Side-chain substitutions in a nanobody modelled against a PTS subunit IIA

The target is subunit IIA of a lactose/cellobiose phosphotransferase system (PTS) transporter from Enterobacteriaceae. The site is a helical surface that combines aromatic, small and acidic side chains.

Target sequence: MTDEQRWFSIIACAGESFSLLNDALQAAKSGDITEAERCFNESENILQQAHHIQSESLQGEINGQPIAFSMLFVHAQDHLMNVLLAQNIYREFIELHKNKLSGR

Starting nanobody: EVQLVESGGGVVQPGGSLRLSCVASRITFGLGLMAWYRQTPGNQRDWLATITRTGFAVYADSVKGRFTVSRDNAKNTVYLQMNSLRPEDTALYYCRDSEPGYWGQGTLVTVSS

Predicted starting complex, target first:
Amino acid sequence: MTDEQRWFSIIACAGESFSLLNDALQAAKSGDITEAERCFNESENILQQAHHIQSESLQGEINGQPIAFSMLFVHAQDHLMNVLLAQNIYREFIELHKNKLSGR
Amino acid sequence: EVQLVESGGGVVQPGGSLRLSCVASRITFGLGLMAWYRQTPGNQRDWLATITRTGFAVYADSVKGRFTVSRDNAKNTVYLQMNSLRPEDTALYYCRDSEPGYWGQGTLVTVSS
Repeated sequence: MTDEQRWFSIIACAGESFSLLNDALQAAKSGDITEAERCFNESENILQQAHHIQSESLQGEINGQPIAFSMLFVHAQDHLMNVLLAQNIYREFIELHKNKLSGR
Repeated sequence: EVQLVESGGGVVQPGGSLRLSCVASRITFGLGLMAWYRQTPGNQRDWLATITRTGFAVYADSVKGRFTVSRDNAKNTVYLQMNSLRPEDTALYYCRDSEPGYWGQGTLVTVSS
């Protein structure tokens, strides 16, 4: 697999995962926590492909096989890091909405 | 707001092929990230594939090598070519405009002898 293919794969999986996170938040805001959790779980599952690519690339660099710099590489890492942060934050937002519905 | 209309579903025998289409509404100047999902009776929708604006696609393991996504940006259309169909591919197939997350109404594919 070429480096370009790796970076495009990260971008595509991260983009789809983020789209599902937004669905999850909108469902939680509407009070549909079951749908919110379904969308969130699907987002996590799709992002695993991007996670695996990043992990393999990092292991290669640690083993002395550095990644050539490119703007596509930077763009892919930005997408992945943004979505990883968004997952953590949106998990907390969904919990806040869930607790409000239960009176907590 | 975009409206998505899937078409091309039908009944096909195992081992057969179908090509699905998804046309976006004319108020969309261009499509970004697009996806295909499917839902079997009694189950959640499952992600199948996502395609970037430039035509690069990623696939779920369950359909790699059998399904191909392509797009024609001039026609605001995304395609799903399904080959080597199996009975477990029977489902309602949905197109998705992943940004901002709009869904089509779906097109039914039935794989049976």

Residues are numbered sequentially along each chain, not by an antibody scheme. All structures are computer-generated, and every effect on binding is a prediction from those models, not a measurement. Each mutant is made from and compared with the template, the best design up to that point, beginning with the starting nanobody. All substitutions are in the nanobody.

Leu33→Tyr alters a CDR1 residue that rests against target Gly15. The mutant is expected to be a much weaker binder and has no reliable docked model. A glycine lets a partner approach the helix closely, and the rigid tyrosine ring is probably too large for that gap.

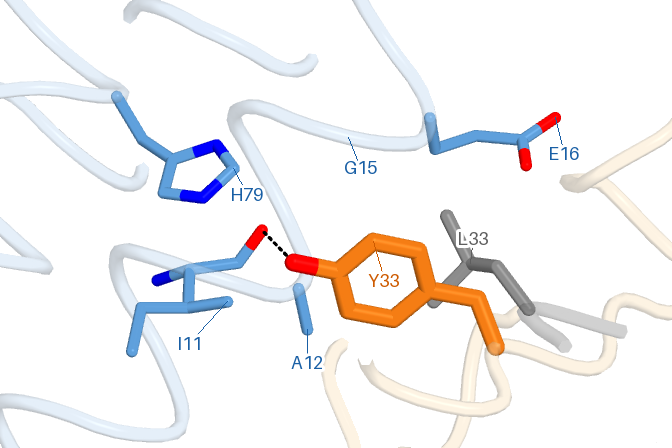
Leu33→Tyr near target Ala12, Gly15 and Glu16, with the old side chain in gray, the new one in orange and target residues in blue. Dashes in these pictures mark polar contacts in a single prediction; the text goes by what most predictions agree on, which may be fewer bonds.

In CDR2, Thr50→Glu replaces a residue that lies against target Glu16 and hydrogen-bonds to it. The substitution is predicted to be strongly deleterious, and the binding mode becomes uncertain. Exchanging a hydroxyl donor for a carboxylate likely turns the hydrogen bond into repulsion between two acids.

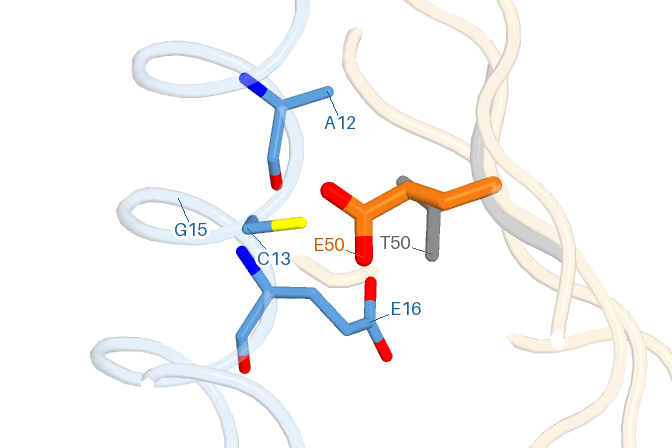
Thr50→Glu overlaid on the template pose, near target Ala12, Cys13 and Glu16.

The next mutant pairs Leu33→Tyr, at the contact with target Gly15, with Thr54→Asp, at a CDR2 position lacking any consistent contact. It scores far below the template and cannot be placed with confidence. Tyr33 alone has a similar effect, so the contribution of Asp54 is unknown.

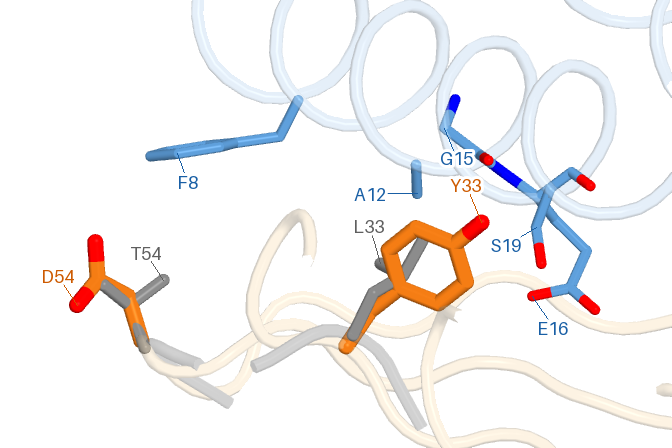
Leu33→Tyr and Thr54→Asp overlaid on the template pose, near target Phe8, Gly15 and Glu16.

Phe56→Asp changes a CDR2 ring that covers target Gln5, Phe8 and Ser9, while the accompanying Glu99→Met changes a CDR3 residue that only grazes target Ser19. Together they are predicted to destabilize the complex severely. Asp56 retains only target Phe8, Met99 reaches target Phe18, and nanobody Arg96 loses its hydrogen bond to the backbone of target Ser19. Lost aromatic packing is a plausible cause, although the two effects cannot be separated.

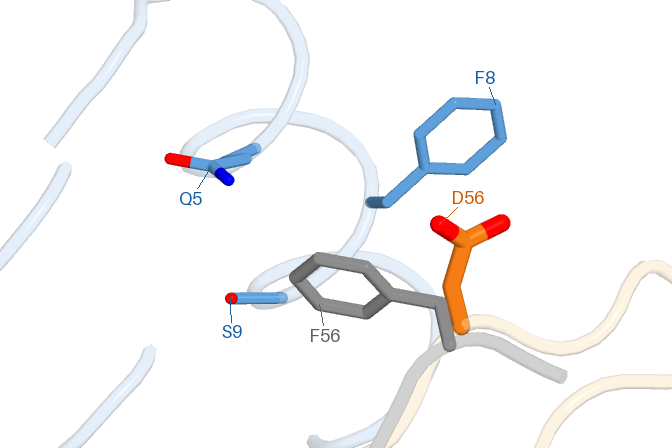
Phe56→Asp with target Gln5, Phe8 and Ser9.

Val58→Met lengthens a CDR2 side chain seated against target Ser9, Ala12 and Cys13. Much weaker binding is expected, and no dependable pose emerges. These small target residues appear to form a shallow seat that suits compact valine but leaves little room for a longer chain.

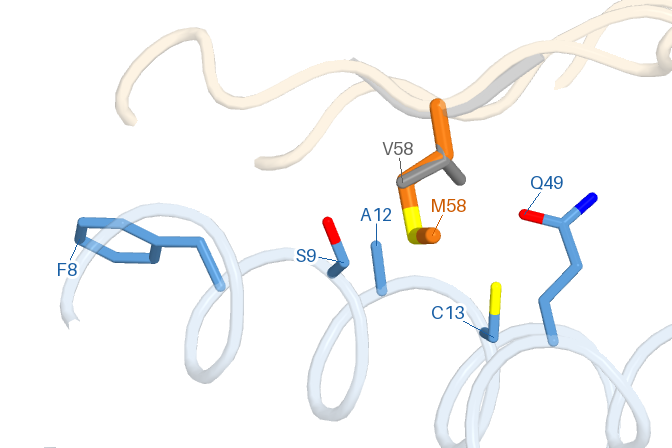
Val58→Met overlaid on the template pose, near target Ser9, Ala12 and Cys13.

Phe56→Thr, made alone, removes the ring lying over target Gln5, Phe8 and Ser9. This mutant scores far below the template, with its position on the target unresolved. A short polar side chain presumably cannot replace the broad nonpolar face of phenylalanine.

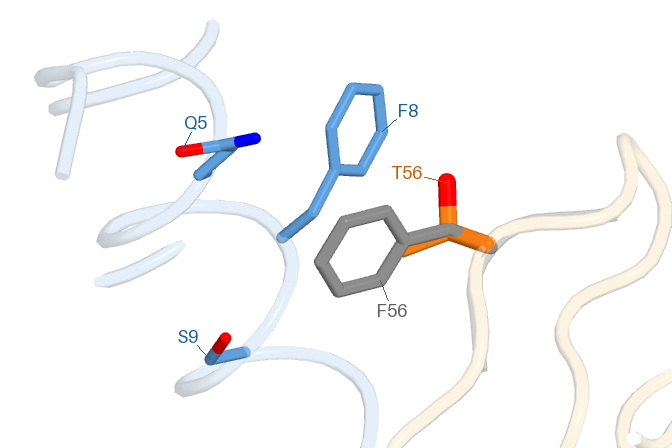
Phe56→Thr overlaid on the template pose, near target Gln5, Phe8 and Ser9.

Thr52→Ile modifies a CDR2 residue in marginal contact with target Ala12. The substitution is predicted to be beneficial, and the mutant becomes the template. Ile52 packs against target Phe8 and Ala12, suggesting that a larger, nonpolar side chain fills an underused hydrophobic patch. Elsewhere in the nanobody, Thr54 now meets target Phe8, Trp47 packs against target Glu42, and Arg45 gains a backbone hydrogen bond with target Arg38.

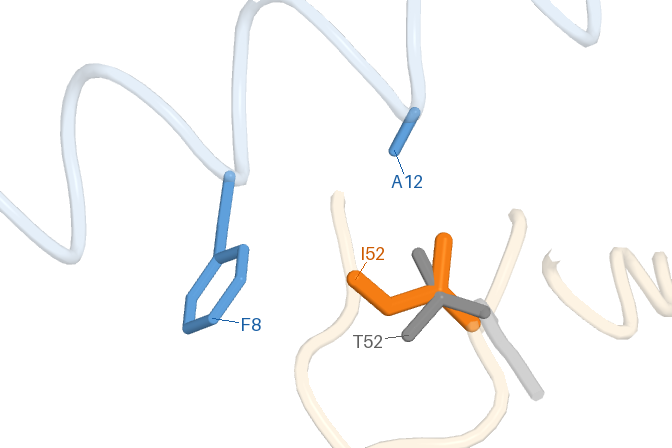
Thr52→Ile with target Phe8 and Ala12.

Val58→Tyr introduces a ring where valine contacts target Ser9, Ala12 and Cys13. It is predicted to destabilize the complex greatly, and no well-defined pose is found. As with methionine, excess bulk is the likely explanation.

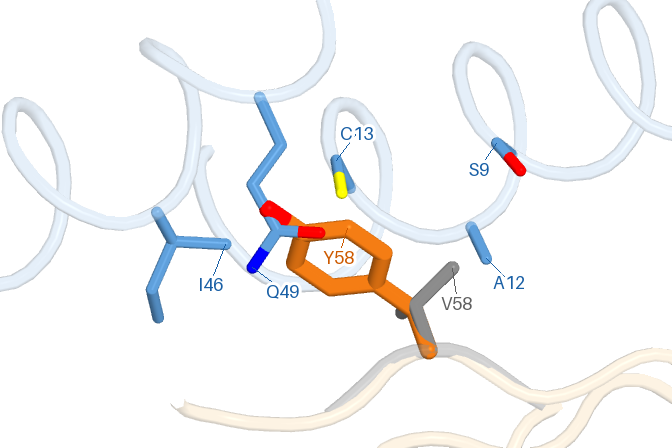
Val58→Tyr overlaid on the template pose, near target Ser9, Ala12 and Cys13.

In CDR3, Gly101→Trp adds a side chain at a position that just brushes target Ser19. The mutant is expected to be a far weaker binder, and its docking is unreliable. So slight a contact does not account for the result, but the indole may crowd the interface, or the loop may need the backbone freedom of glycine.

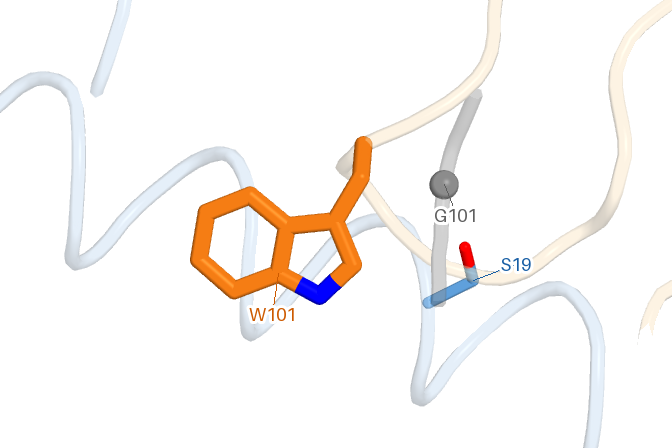
Gly101→Trp overlaid on the template pose, near target Ser19.

Gly101→Tyr places a different aromatic residue at the same glancing contact with target Ser19. It scores far below the template, again without a settled binding mode. Crowding or a distorted loop could explain both mutants, and smaller replacements are untested.

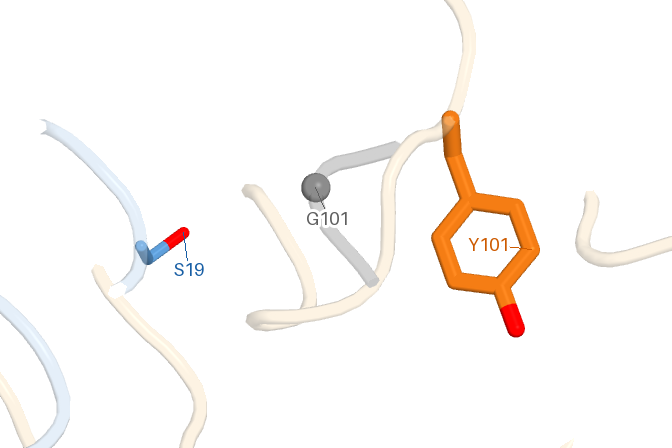
Gly101→Tyr overlaid on the template pose, near target Ser19.

Ile52→Val shortens the residue touching target Phe8 and Ala12, and Thr54→Arg replaces a neighbor that also touches that phenylalanine. The combination is predicted to be about neutral and is not carried forward. Val52 keeps both contacts, and Arg54 stays against target Phe8 while forming a salt bridge with target Glu4. Nanobody Phe56 gains target Glu4 but loses target Ser9. The gains and losses may cancel, or an exposed salt bridge may simply add little.

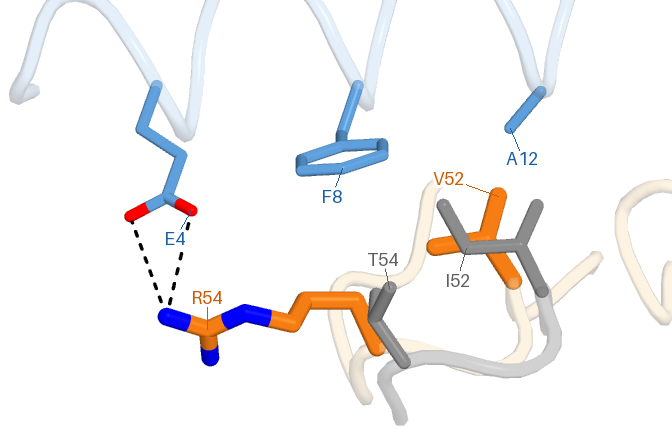
Ile52→Val and Thr54→Arg with target Glu4, Phe8 and Ala12.

Phe56→Tyr adds a hydroxyl to the ring over target Gln5, Phe8 and Ser9. It is combined with Ser98→Phe in CDR3, where serine hydrogen-bonds to target Glu16 and, through backbone, to target Ser19. The pair is predicted to be highly deleterious and yields no trustworthy pose. Replacing a small donor with a bulky ring at position 98 is the more drastic change, but neither substitution is isolated.

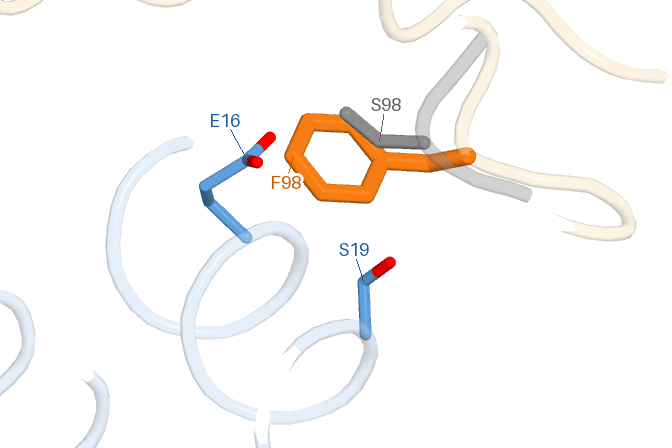
Ser98→Phe overlaid on the template pose, near target Glu16 and Ser19.

Leu33→Asn puts a smaller, polar residue in place of the leucine against target Gly15. The mutant is expected to be a stronger binder and serves as the new template, retaining Ile52. Asn33 makes no persistent contact with the target, so the contacts do not explain the gain. Taken with the tyrosine result, this suggests that avoiding bulk here matters more than touching the glycine.

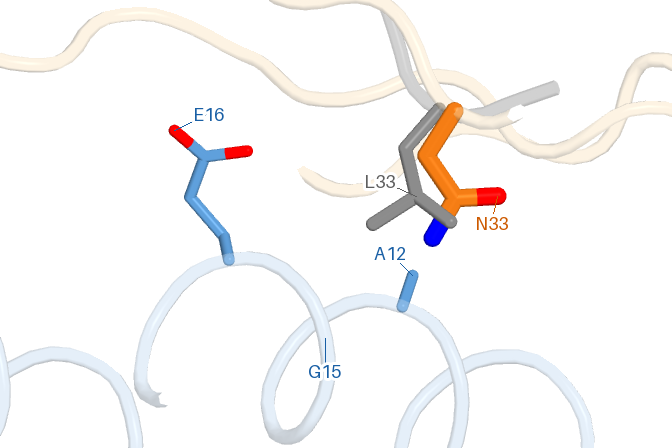
Leu33→Asn with target Ala12, Gly15 and Glu16.

Phe56→Leu substitutes an aliphatic side chain for the ring on target Gln5, Phe8 and Ser9. The mutant scores below the template, though the drop is smaller than that seen with threonine. Leu56 holds target Gln5 and Phe8 but not Ser9. Nanobody Gln44 also loses a hydrogen bond to target Arg38, and nanobody Thr50 its packing against target Glu16. Leucine seems to supply only part of the nonpolar surface that the ring provides.

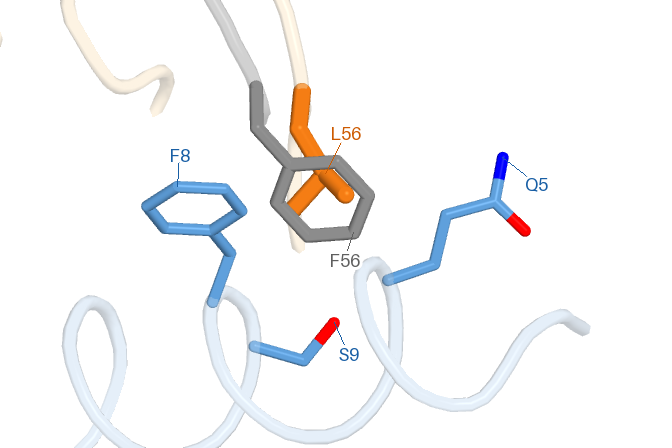
Phe56→Leu with target Gln5, Phe8 and Ser9.

Ser98→Glu exchanges the serine that hydrogen-bonds to target Glu16 and Ser19 for an acid. The complex is predicted to be greatly destabilized, and the nanobody has no clear placement. Like phenylalanine, glutamate is larger than serine and lacks its hydroxyl, and it probably also repels target Glu16.

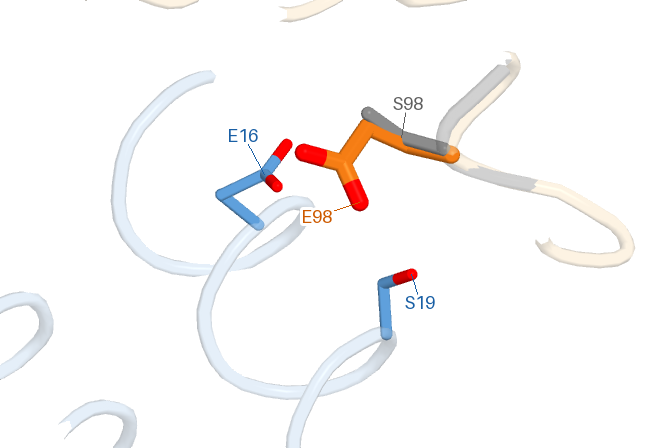
Ser98→Glu overlaid on the template pose, near target Glu16 and Ser19.

Asn33→Leu restores the original CDR1 residue, and Pro100→His changes CDR3, where proline, like Asn33, has no regular contact with the target. The mutant scores above the template and replaces it. Leu33 again meets target Gly15, His100 forms no lasting contact, and nanobody Arg96 loses its salt bridge to target Glu16. The contacts offer no clear reason for the gain. The mutant differs from the earlier Ile52 template only by His100, which points to an indirect benefit from that residue, perhaps through loop shape.

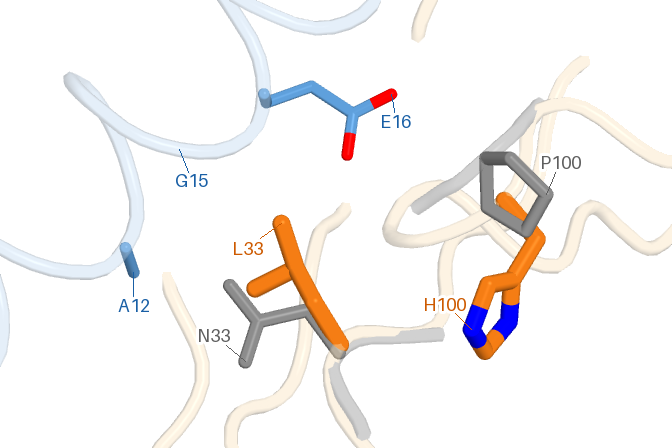
Asn33→Leu and Pro100→His, in a view showing target Ala12, Gly15 and Glu16.

The best design overall therefore carries Thr52→Ile and Pro100→His. It is expected to be a much stronger binder than the starting nanobody, and its interface is modelled with confidence.

Best design: EVQLVESGGGVVQPGGSLRLSCVASRITFGLGLMAWYRQTPGNQRDWLATIIRTGFAVYADSVKGRFTVSRDNAKNTVYLQMNSLRPEDTALYYCRDSEHGYWGQGTLVTVSS

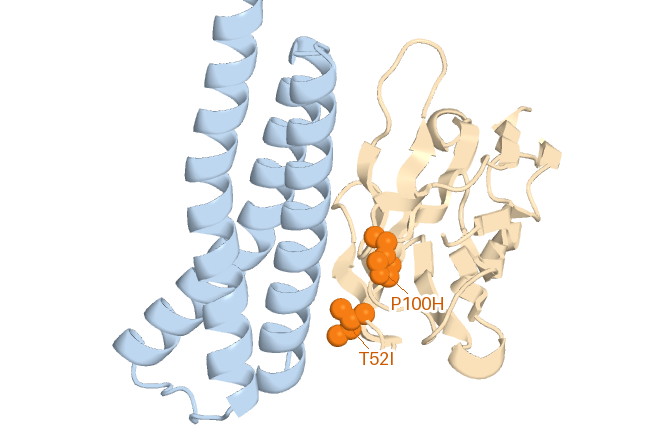
The complete final complex, with the target in pale blue, the nanobody in pale orange and side chains that differ from the start as orange spheres.

The predictions favor close nonpolar packing by CDR2 on the target surface from Gln5 to Cys13. In the nanobody, this means phenylalanine at position 56, a branched hydrophobic residue such as isoleucine at 52, and compact valine at 58. Target Glu16 appears best served by neutral hydrogen-bond donors, namely nanobody Thr50, Ser98 and Tyr37. Nanobody Arg96 bonds to target Ser19 and Asp23, while framework Gln44, Arg45 and Trp47, together with Tyr59, cover target Arg38, Glu42, Ile46 and Gln49, although none of these five is varied.

The models accept leucine or asparagine at nanobody position 33 and favor histidine over proline at 100, at least alongside Leu33. They disfavor acids facing target Glu16, smaller nonaromatic residues at nanobody position 56, larger side chains at 58, and aromatic rings at 33 or 101.